# Fitting a helical minibinder to a Burkholderiales competence regulator

The surface covered by this binder had two parts: a patch of strands and loops rich in aromatic residues and methionine, and a largely helical C-terminal tail mixing lysines with hydrophobic side chains. The target was the regulator of competence-specific protein from Burkholderiales, possibly just one domain of it.

Target sequence: MSSDFVAYVHELLAPLGNVRSKRMFGGVGIYINDLFCALIADDYLYFKGDDENEAEFIAVDCPPFTYEKEGQLFSMRYYRAPDEALDNPHEMSRWARLGLAAALRKAANPKAKAKKAQPKVSKKLSPTQLS

Starting minibinder, 94 residues: SDIEPTEENAQWLVEIFKRMLKMNPKEAQKAFEKVMKKLDLSDPFQFLFRYLAISLPTEPDVEKIIRDLRKEMKEAGFSEEMFEFMKKVVRRVK

Structure prediction before any mutation:
Amino acid sequence: MSSDFVAYVHELLAPLGNVRSKRMFGGVGIYINDLFCALIADDYLYFKGDDENEAEFIAVDCPPFTYEKEGQLFSMRYYRAPDEALDNPHEMSRWARLGLAAALRKAANPKAKAKKAQPKVSKKLSPTQLS
Amino acid sequence: SDIEPTEENAQWLVEIFKRMLKMNPKEAQKAFEKVMKKLDLSDPFQFLFRYLAISLPTEPDVEKIIRDLRKEMKEAGFSEEMFEFMKKVVRRVK
């Protein structure tokens, strides 16, 4: 992952607000206005997805982020930015707002706030619930 | 949505990761995704748990895992308290 690509993404995202990034376990997490809404891995940009916005990314064949090591694949709900977003600042803003909106929805979700009470092993995620 | 660094939560995480270690890779991947969906964790925690889901079954040197974990958690902005909590979990799993 090149520092030039991260700097370029920062430049393209700057119209949306205060952009900062942090290294996170081999990738780069991107915050806009203190909301985590994008990530960079292997010189690809991905925007946060949720039930409301993922259809937009799927409609243009933008696959979800998949982390791979030693034959094991794990995905996150982040969707690859379309190539047009990287070439066109207006398209970048449009697609980035989808990610930012998902981040805002997560921060405002009453179900997520209700889950902040720490679960007992038996009620939320016991080992038996994994099978 | 983030996990409090309590003994109860440490025991719960240890049980989850130990169970995933007994699964084949495809089963573990599905179980991990189910856990992540239910917990609805903040994004830095999702990176952290994904890192552990891969490192615990593939790296036999627990002290290497802990050294790398300290570096990665500091860079991602986790508190020292949370690192000490996760170190305890890792040592109990291994």
């Amino acid at each position: 992952m090149s520092s030039d690509f991260v700097a370029y993404v920062h430049e393209l995202l700057a119209p949306l607000g205060n952009v900062r990034s942090k290294r996170m376990f081999g990738g780069v997490g991107i915050y806009i206005n203190d909301l985590f809404c994008a990530l960079i891995a292997d010189d690809y940009l991905y925007f946060k997805g949720d039930d409301e916005n993922e259809a937009e990314f799927i409609a243009v064949d933008c696959p979800p982020f998949t982390y791979e090591k030693e034959g094991q694949l794990f995905s996150m709900r982040y969707y690859r930015a379309p190539d047009e977003a990287l070439d066109n600042p207006h398209e970048m803003s449009r697609w980035a707002r989808l990610g930012l909106a998902a981040a805002l929805r997560k921060a405002a979700n009453p179900k997520a706030k209700a889950k902040k009470a720490q679960p007992k092993v038996s009620k939320k995620l016991s080992p038996t619930q994994l099978s | 949505s983030d996990i409090e660094p309590t003994e109860e939560n440490a025991q719960w995480l240890v049980e989850i990761f130990k169970r995933m270690l007994k699964m084949n890779p495809k089963e573990a991947q599905k179980a991990f995704e189910k856990v992540m969906k239910k917990l609805d964790l903040s994004d830095p925690f999702q990176f952290l748990f994904r890192y552990l889901a891969i490192s615990l079954p593939t790296e036999p040197d627990v002290e290497k895992i802990i050294r790398d974990l300290r570096k990665e958690m500091k860079e991602a902005g986790f508190s020292e308290e949370m690192f000490e909590f996760m170190k305890k979990v890792v040592r109990r799993v291994k």

The binder's helix 3 lay across the aromatic patch, helix 4 met the loop carrying target Phe25, and helices 1 and 2 held the tail. Each variant was built on the best design so far, called the current lead, and compared with it. All structures and binding outcomes here were predicted by computation rather than measured.

## Helix 4 and the target's Phe25 loop

The short version for alanine in place of Glu72 was much weaker predicted binding. The glutamate had rested against target Phe25 and hydrogen-bonded to its backbone. With alanine, the binder could not be placed reliably, perhaps because a methyl group offers neither that reach nor that bond.

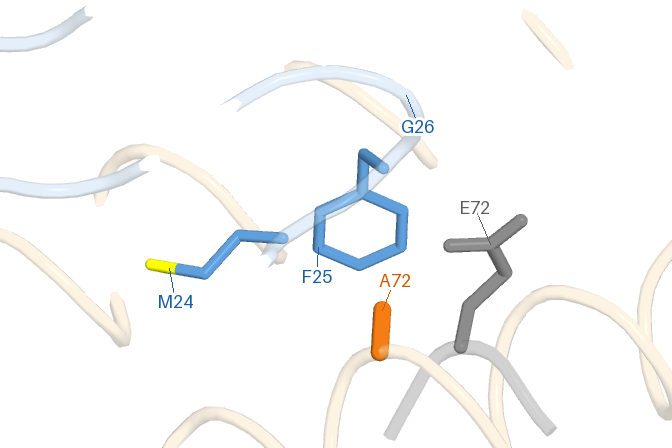
Alanine in place of Glu72 near target Met24, Phe25 and Gly26, with the old side chain gray, the new one orange and target residues blue. Each close-up shows one of several predicted models, with close polar atoms joined by dashes; the description keeps to bonds found in a majority of the models.

With tyrosine in place of Ala76, predicted binding went down sharply. Alanine had fitted against target Met24, whereas the variant yielded no trustworthy complex. An aromatic ring can bury more surface only where there is room, and this spot probably had too little.

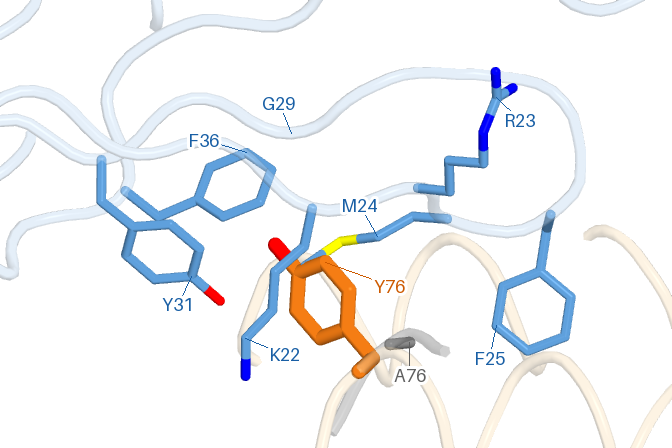
Tyrosine in place of Ala76, laid onto the earlier design's pose, with target Lys22, Arg23, Met24, Phe25, Gly29, Tyr31 and Phe36.

## Helix 2 and the target's tail

The variant with tyrosine in place of Val35 was expected to bind about as strongly as the current lead. Valine had touched target Leu130, but tyrosine found no consistent partner, and the binder lost hydrogen bonds to the backbone of target Leu125 and Gln129. Those tail contacts apparently contributed little.

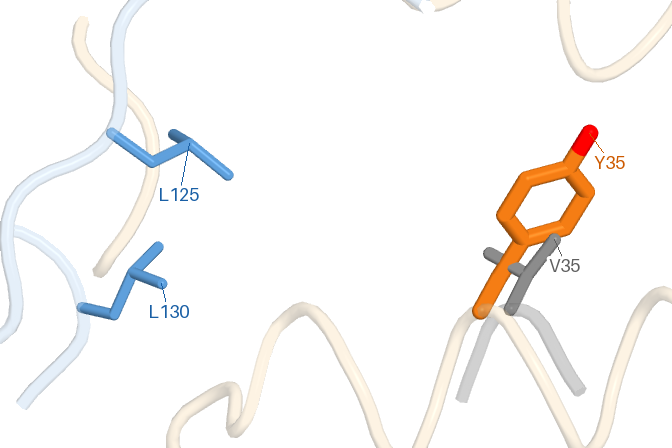
Tyrosine in place of Val35, with target Leu125 and Leu130.

Next came isoleucine in place of Val35, and predicted affinity was maintained. Though only one carbon larger, isoleucine also lost target Leu130, while helix 1 gave up contacts with the tail. Both edits suggested a forgiving region, and neither was kept.

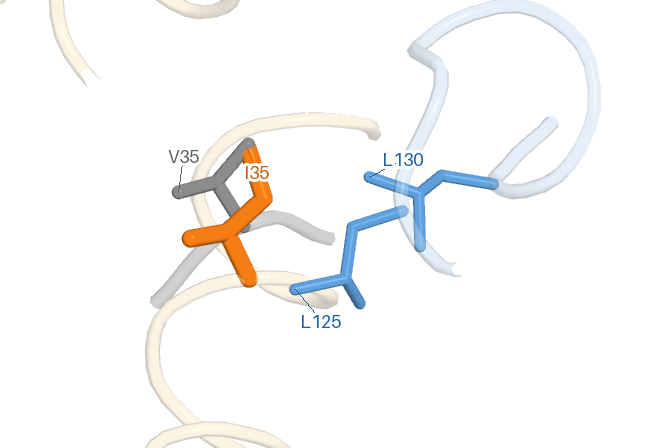
Isoleucine in place of Val35, with target Leu125 and Leu130.

## The start of helix 3 and the edges of the patch

With proline in place of Asp43 and alanine in place of Pro44, modelled affinity sank far below that of the current lead. Aspartate had formed a salt bridge with target Lys48 and a hydrogen bond with target Tyr78. Proline still touched target Phe36 and Tyr78 but made neither bond, alanine stayed against target Met24, and the binder shifted. Losing the polar anchor was a plausible cause, although the edits were not separated.

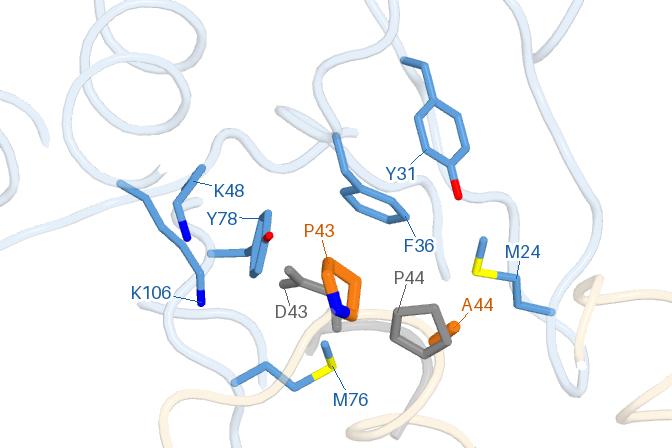
Proline in place of Asp43 and alanine in place of Pro44, with target Met24, Tyr31, Phe36, Lys48, Met76, Tyr78 and Lys106.

Histidine in place of Gln29 greatly reduced predicted engagement of the target. This helix 2 glutamine had leaned on target Leu73 and hydrogen-bonded to its backbone. The stiffer ring may have fitted poorly, but without a dependable model of the complex the cause remained uncertain.

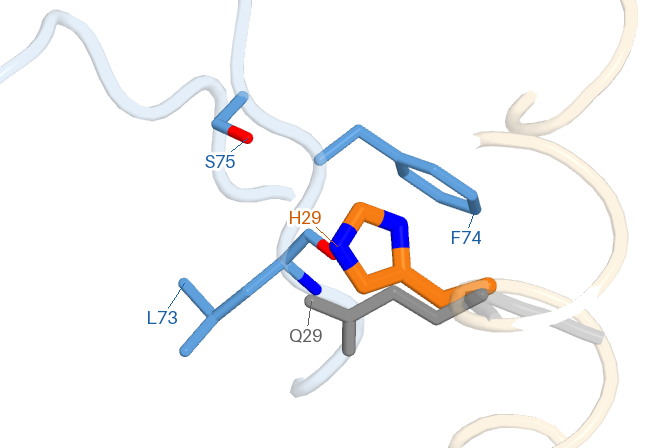
Histidine in place of Gln29, laid onto the earlier design's pose, with target Leu73, Phe74 and Ser75.

For glutamate in place of Pro44, the verdict was better predicted binding. Proline had touched only target Met24. Glutamate kept that contact, reached target Phe36 and hydrogen-bonded to target Tyr31. Its methylenes probably suited the hydrophobic surface while its carboxylate found a polar partner. This variant became the current lead.

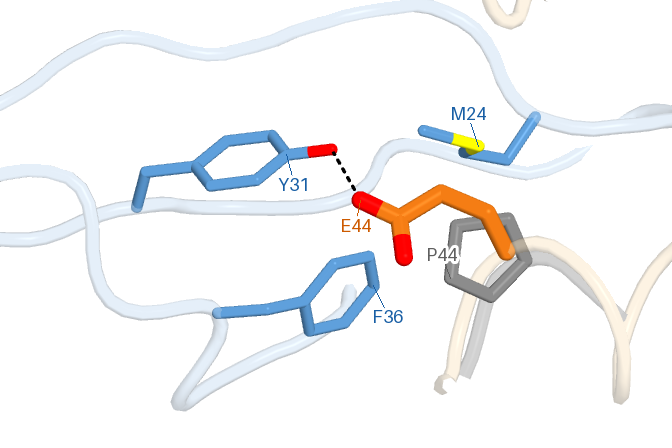
Glutamate in place of Pro44, with target Met24, Tyr31 and Phe36.

With aspartate in place of Ser42, predicted binding stayed put. The loop serine had only grazed target Lys106, while aspartate formed a salt bridge with target Lys116. Such pairs often gain little when water already solvates both charges, which may have applied here. Serine was retained.

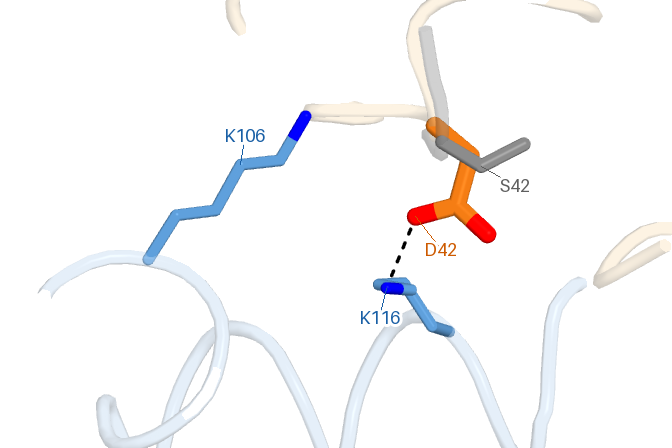
Aspartate in place of Ser42, with target Lys106 and Lys116.

The variant with tyrosine in place of the binder's Phe78 was predicted to bind less strongly. Both rings lay against target Phe25, but the added hydroxyl gained no bond to the target, and helix 3 lost contacts with target Lys69 and Glu70. A polar group may have been unwelcome in this hydrophobic corner.

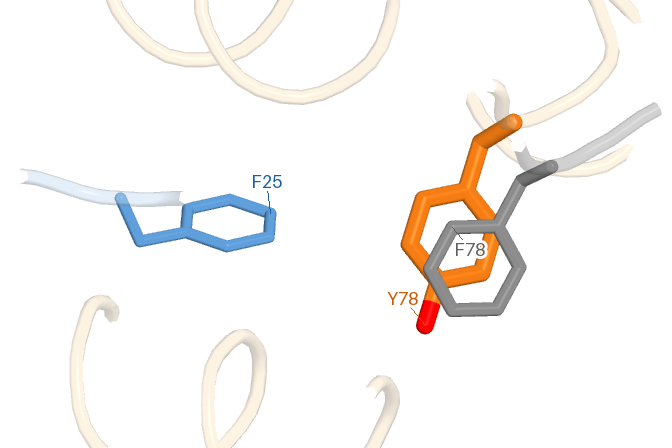
Tyrosine in place of binder Phe78, with target Phe25.

Aspartate in place of Glu33 left expected affinity about the same. The shorter side chain lost glutamate's hydrogen bond to the backbone of target Ser75 and scarcely reached that residue. The bond seemed dispensable, but the edit offered no gain and was dropped.

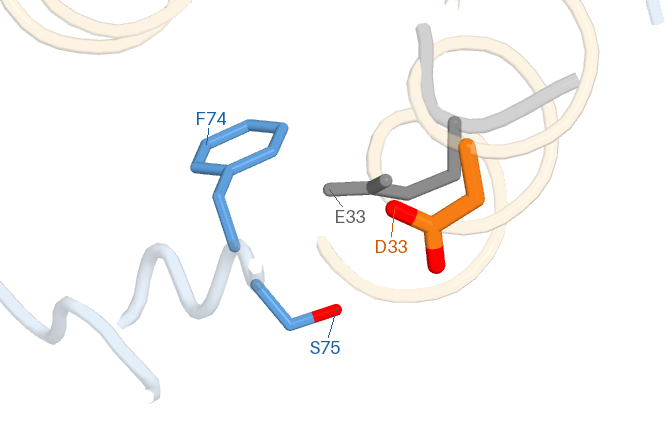
Aspartate in place of Glu33, with target Phe74 and Ser75.

With tryptophan in place of Leu41, computed affinity rose above that of the current lead. Both loop residues bonded to target Lys106 through their own backbone, so direct contacts did not explain the gain. Elsewhere, binder Phe47 reached target Phe65 and Tyr78, and binder Phe32 met target Met76, while Gln29 and Glu33 of the binder lost their hydrogen bonds. Tryptophan may have improved the central packing indirectly, and it was carried forward.

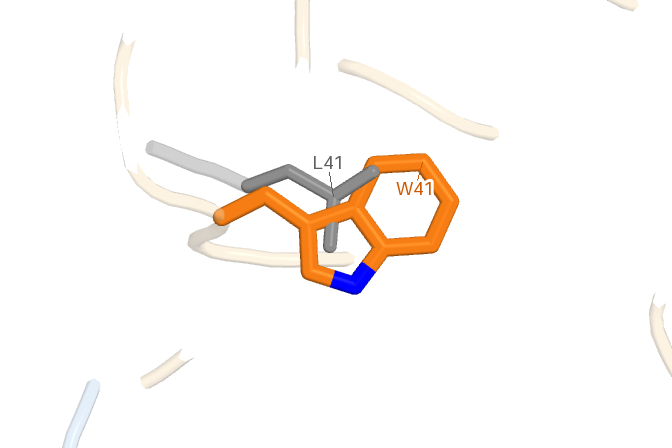
Tryptophan in place of Leu41, with no target residue close enough to be drawn.

## The aromatic patch and its flanks

Tryptophan in place of Gln11, together with tyrosine in place of Met73, reduced modelled engagement. Position 11 had no lasting target contact before or after. Methionine had nestled against target Phe25, which tyrosine merely brushed. That loosening was the more visible suspect, though either edit could have been responsible.

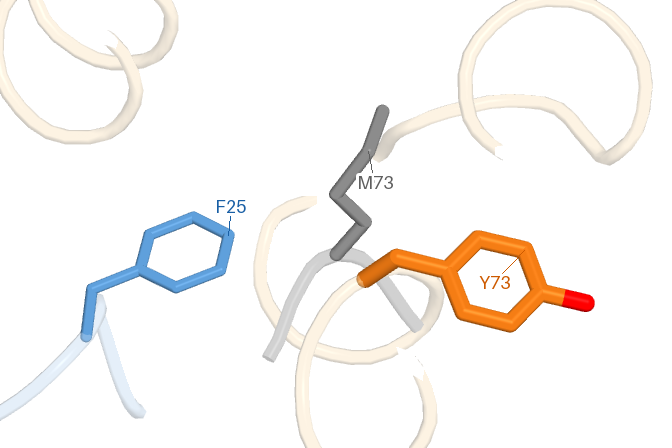
Tyrosine in place of Met73, with target Phe25.

Methionine in place of Gln29 and glutamine in place of the binder's Leu39 left predicted binding about the same, and were not kept. Methionine preserved the contact with target Leu73, and Gln39 reached target Lys124 where leucine had lacked a stable partner. Set beside histidine, methionine hinted that position 29 accepted flexible chains, although the lead had since changed and a second edit was present.

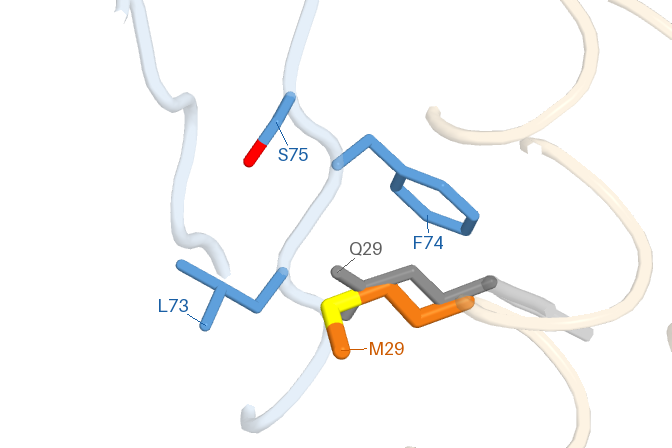
Methionine in place of Gln29, with target Leu73, Phe74 and Ser75.

With methionine in place of Asp43 and valine in place of Ala76, predicted binding went down. Methionine touched target Met24 and Phe36 but surrendered the bonds to target Lys48 and Tyr78. Valine added contact with target Arg23 but lost the bond from alanine's backbone to target Lys22. Both edits echoed earlier setbacks, so neither could take the blame alone.

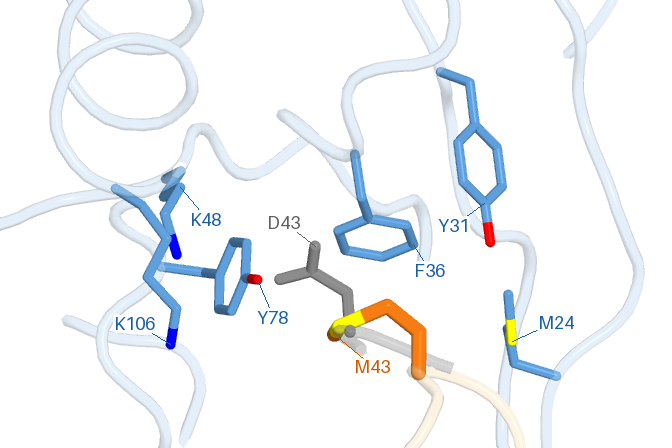
Methionine in place of Asp43, with target Met24, Tyr31, Phe36, Lys48, Tyr78 and Lys106.

The variant with lysine in place of Pro25 and methionine in place of Arg50 was predicted to bind more strongly. Lysine extended proline's contact with target Gly71 to Gln72. Methionine lay among the same target residues as arginine (Phe65, Tyr67, Phe74 and Met76) without its hydrogen bond to the Phe74 backbone. A neutral chain plausibly avoided the cost of burying a charge there, though the gain belonged to the pair. Both edits joined the current lead.

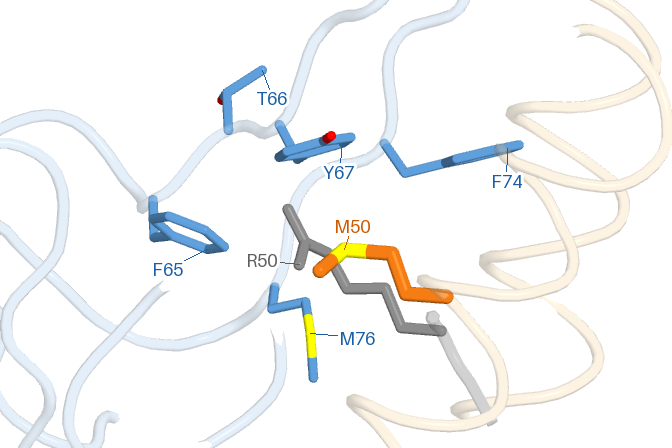
Methionine in place of Arg50, with target Phe65, Thr66, Tyr67, Phe74 and Met76.

Then came alanine in place of Lys38 and lysine in place of the binder's Leu48, and computed affinity worsened. Alanine kept the contact with target Leu125. Leucine had pressed against target Phe25, but lysine hardly met it, and binder Phe47 lost that ring too. Charge beside this hydrophobic cluster seemed the likelier problem, although it was not tested alone.

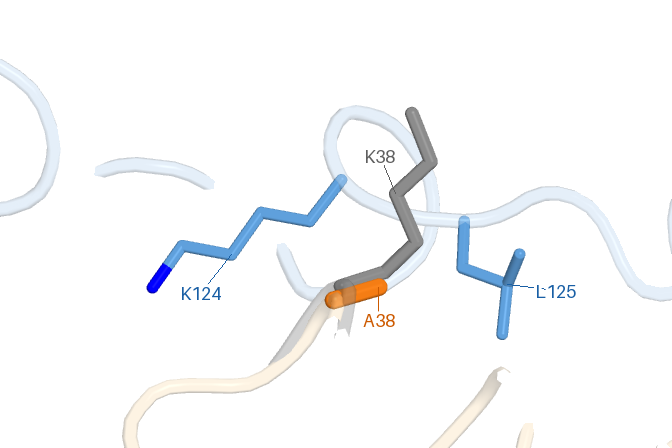
Alanine in place of Lys38, with target Lys124 and Leu125.

## Charged residues at the rim

With glutamine in place of Glu75, expected affinity stayed level with that of the current lead. Both side chains lay against target Arg23. Glutamate had formed no salt bridge there, which may explain why its charge mattered little. The lead was unchanged.

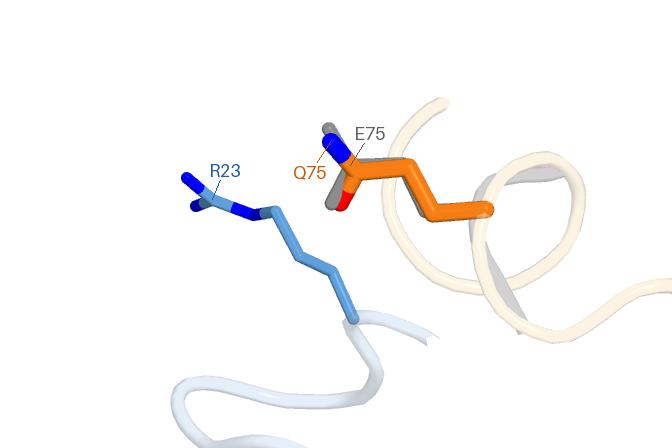
Glutamine in place of Glu75, with target Arg23.

Glutamate in place of Arg19 gave comparable predicted engagement and was not adopted. Arginine had touched target Pro127 and Thr128, while glutamate kept only the former. Tolerance of a charge reversal again suggested that the tail made few specific demands.

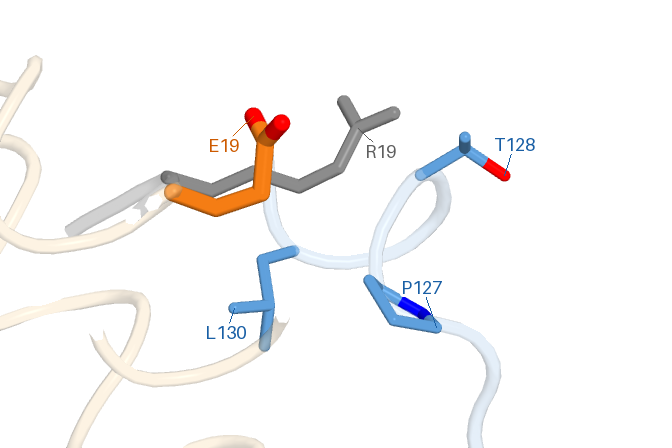
Glutamate in place of Arg19, with target Pro127, Thr128 and Leu130.

## The whole interface

The best design overall carried Lys25, Trp41, Glu44 and Met50. It was predicted to bind far better than the starting design, with a confidently modelled interface.

Final sequence: SDIEPTEENAQWLVEIFKRMLKMNKKEAQKAFEKVMKKLDWSDEFQFLFMYLAISLPTEPDVEKIIRDLRKEMKEAGFSEEMFEFMKKVVRRVK

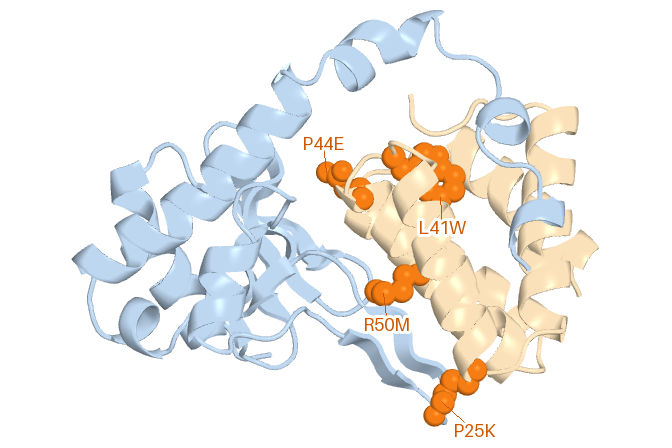
The final complex, with the target pale blue, the binder pale orange and side chains that differ from the start as orange spheres.

The predictions favored a hydrophobic face on helix 3, with binder Phe47, Met50 and Ile54 covering the aromatic patch. Acidic residues anchored its start: Asp43 paired with target Lys48 and Tyr78, and Glu44 with target Tyr31. Tryptophan was favored at binder position 41, apparently indirectly, and lysine at 25 in combination with Met50. Around target Met24 and Phe25, the models preferred the binder's nonpolar Leu48, Met73 and Phe78, its small Ala76 and its hydrogen-bonding Glu72.

The predictions disfavored alanine at binder position 72, a bulky ring at 76, histidine at 29 and a hydroxyl at 78. Paired edits also cautioned against removing the acid at 43, or placing a charge at 48 or tyrosine at 73. Edits at 19, 33, 35, 42 and 75 changed little. Above all, the models favored close nonpolar packing on the aromatic patch, bordered by a few well-placed carboxylates.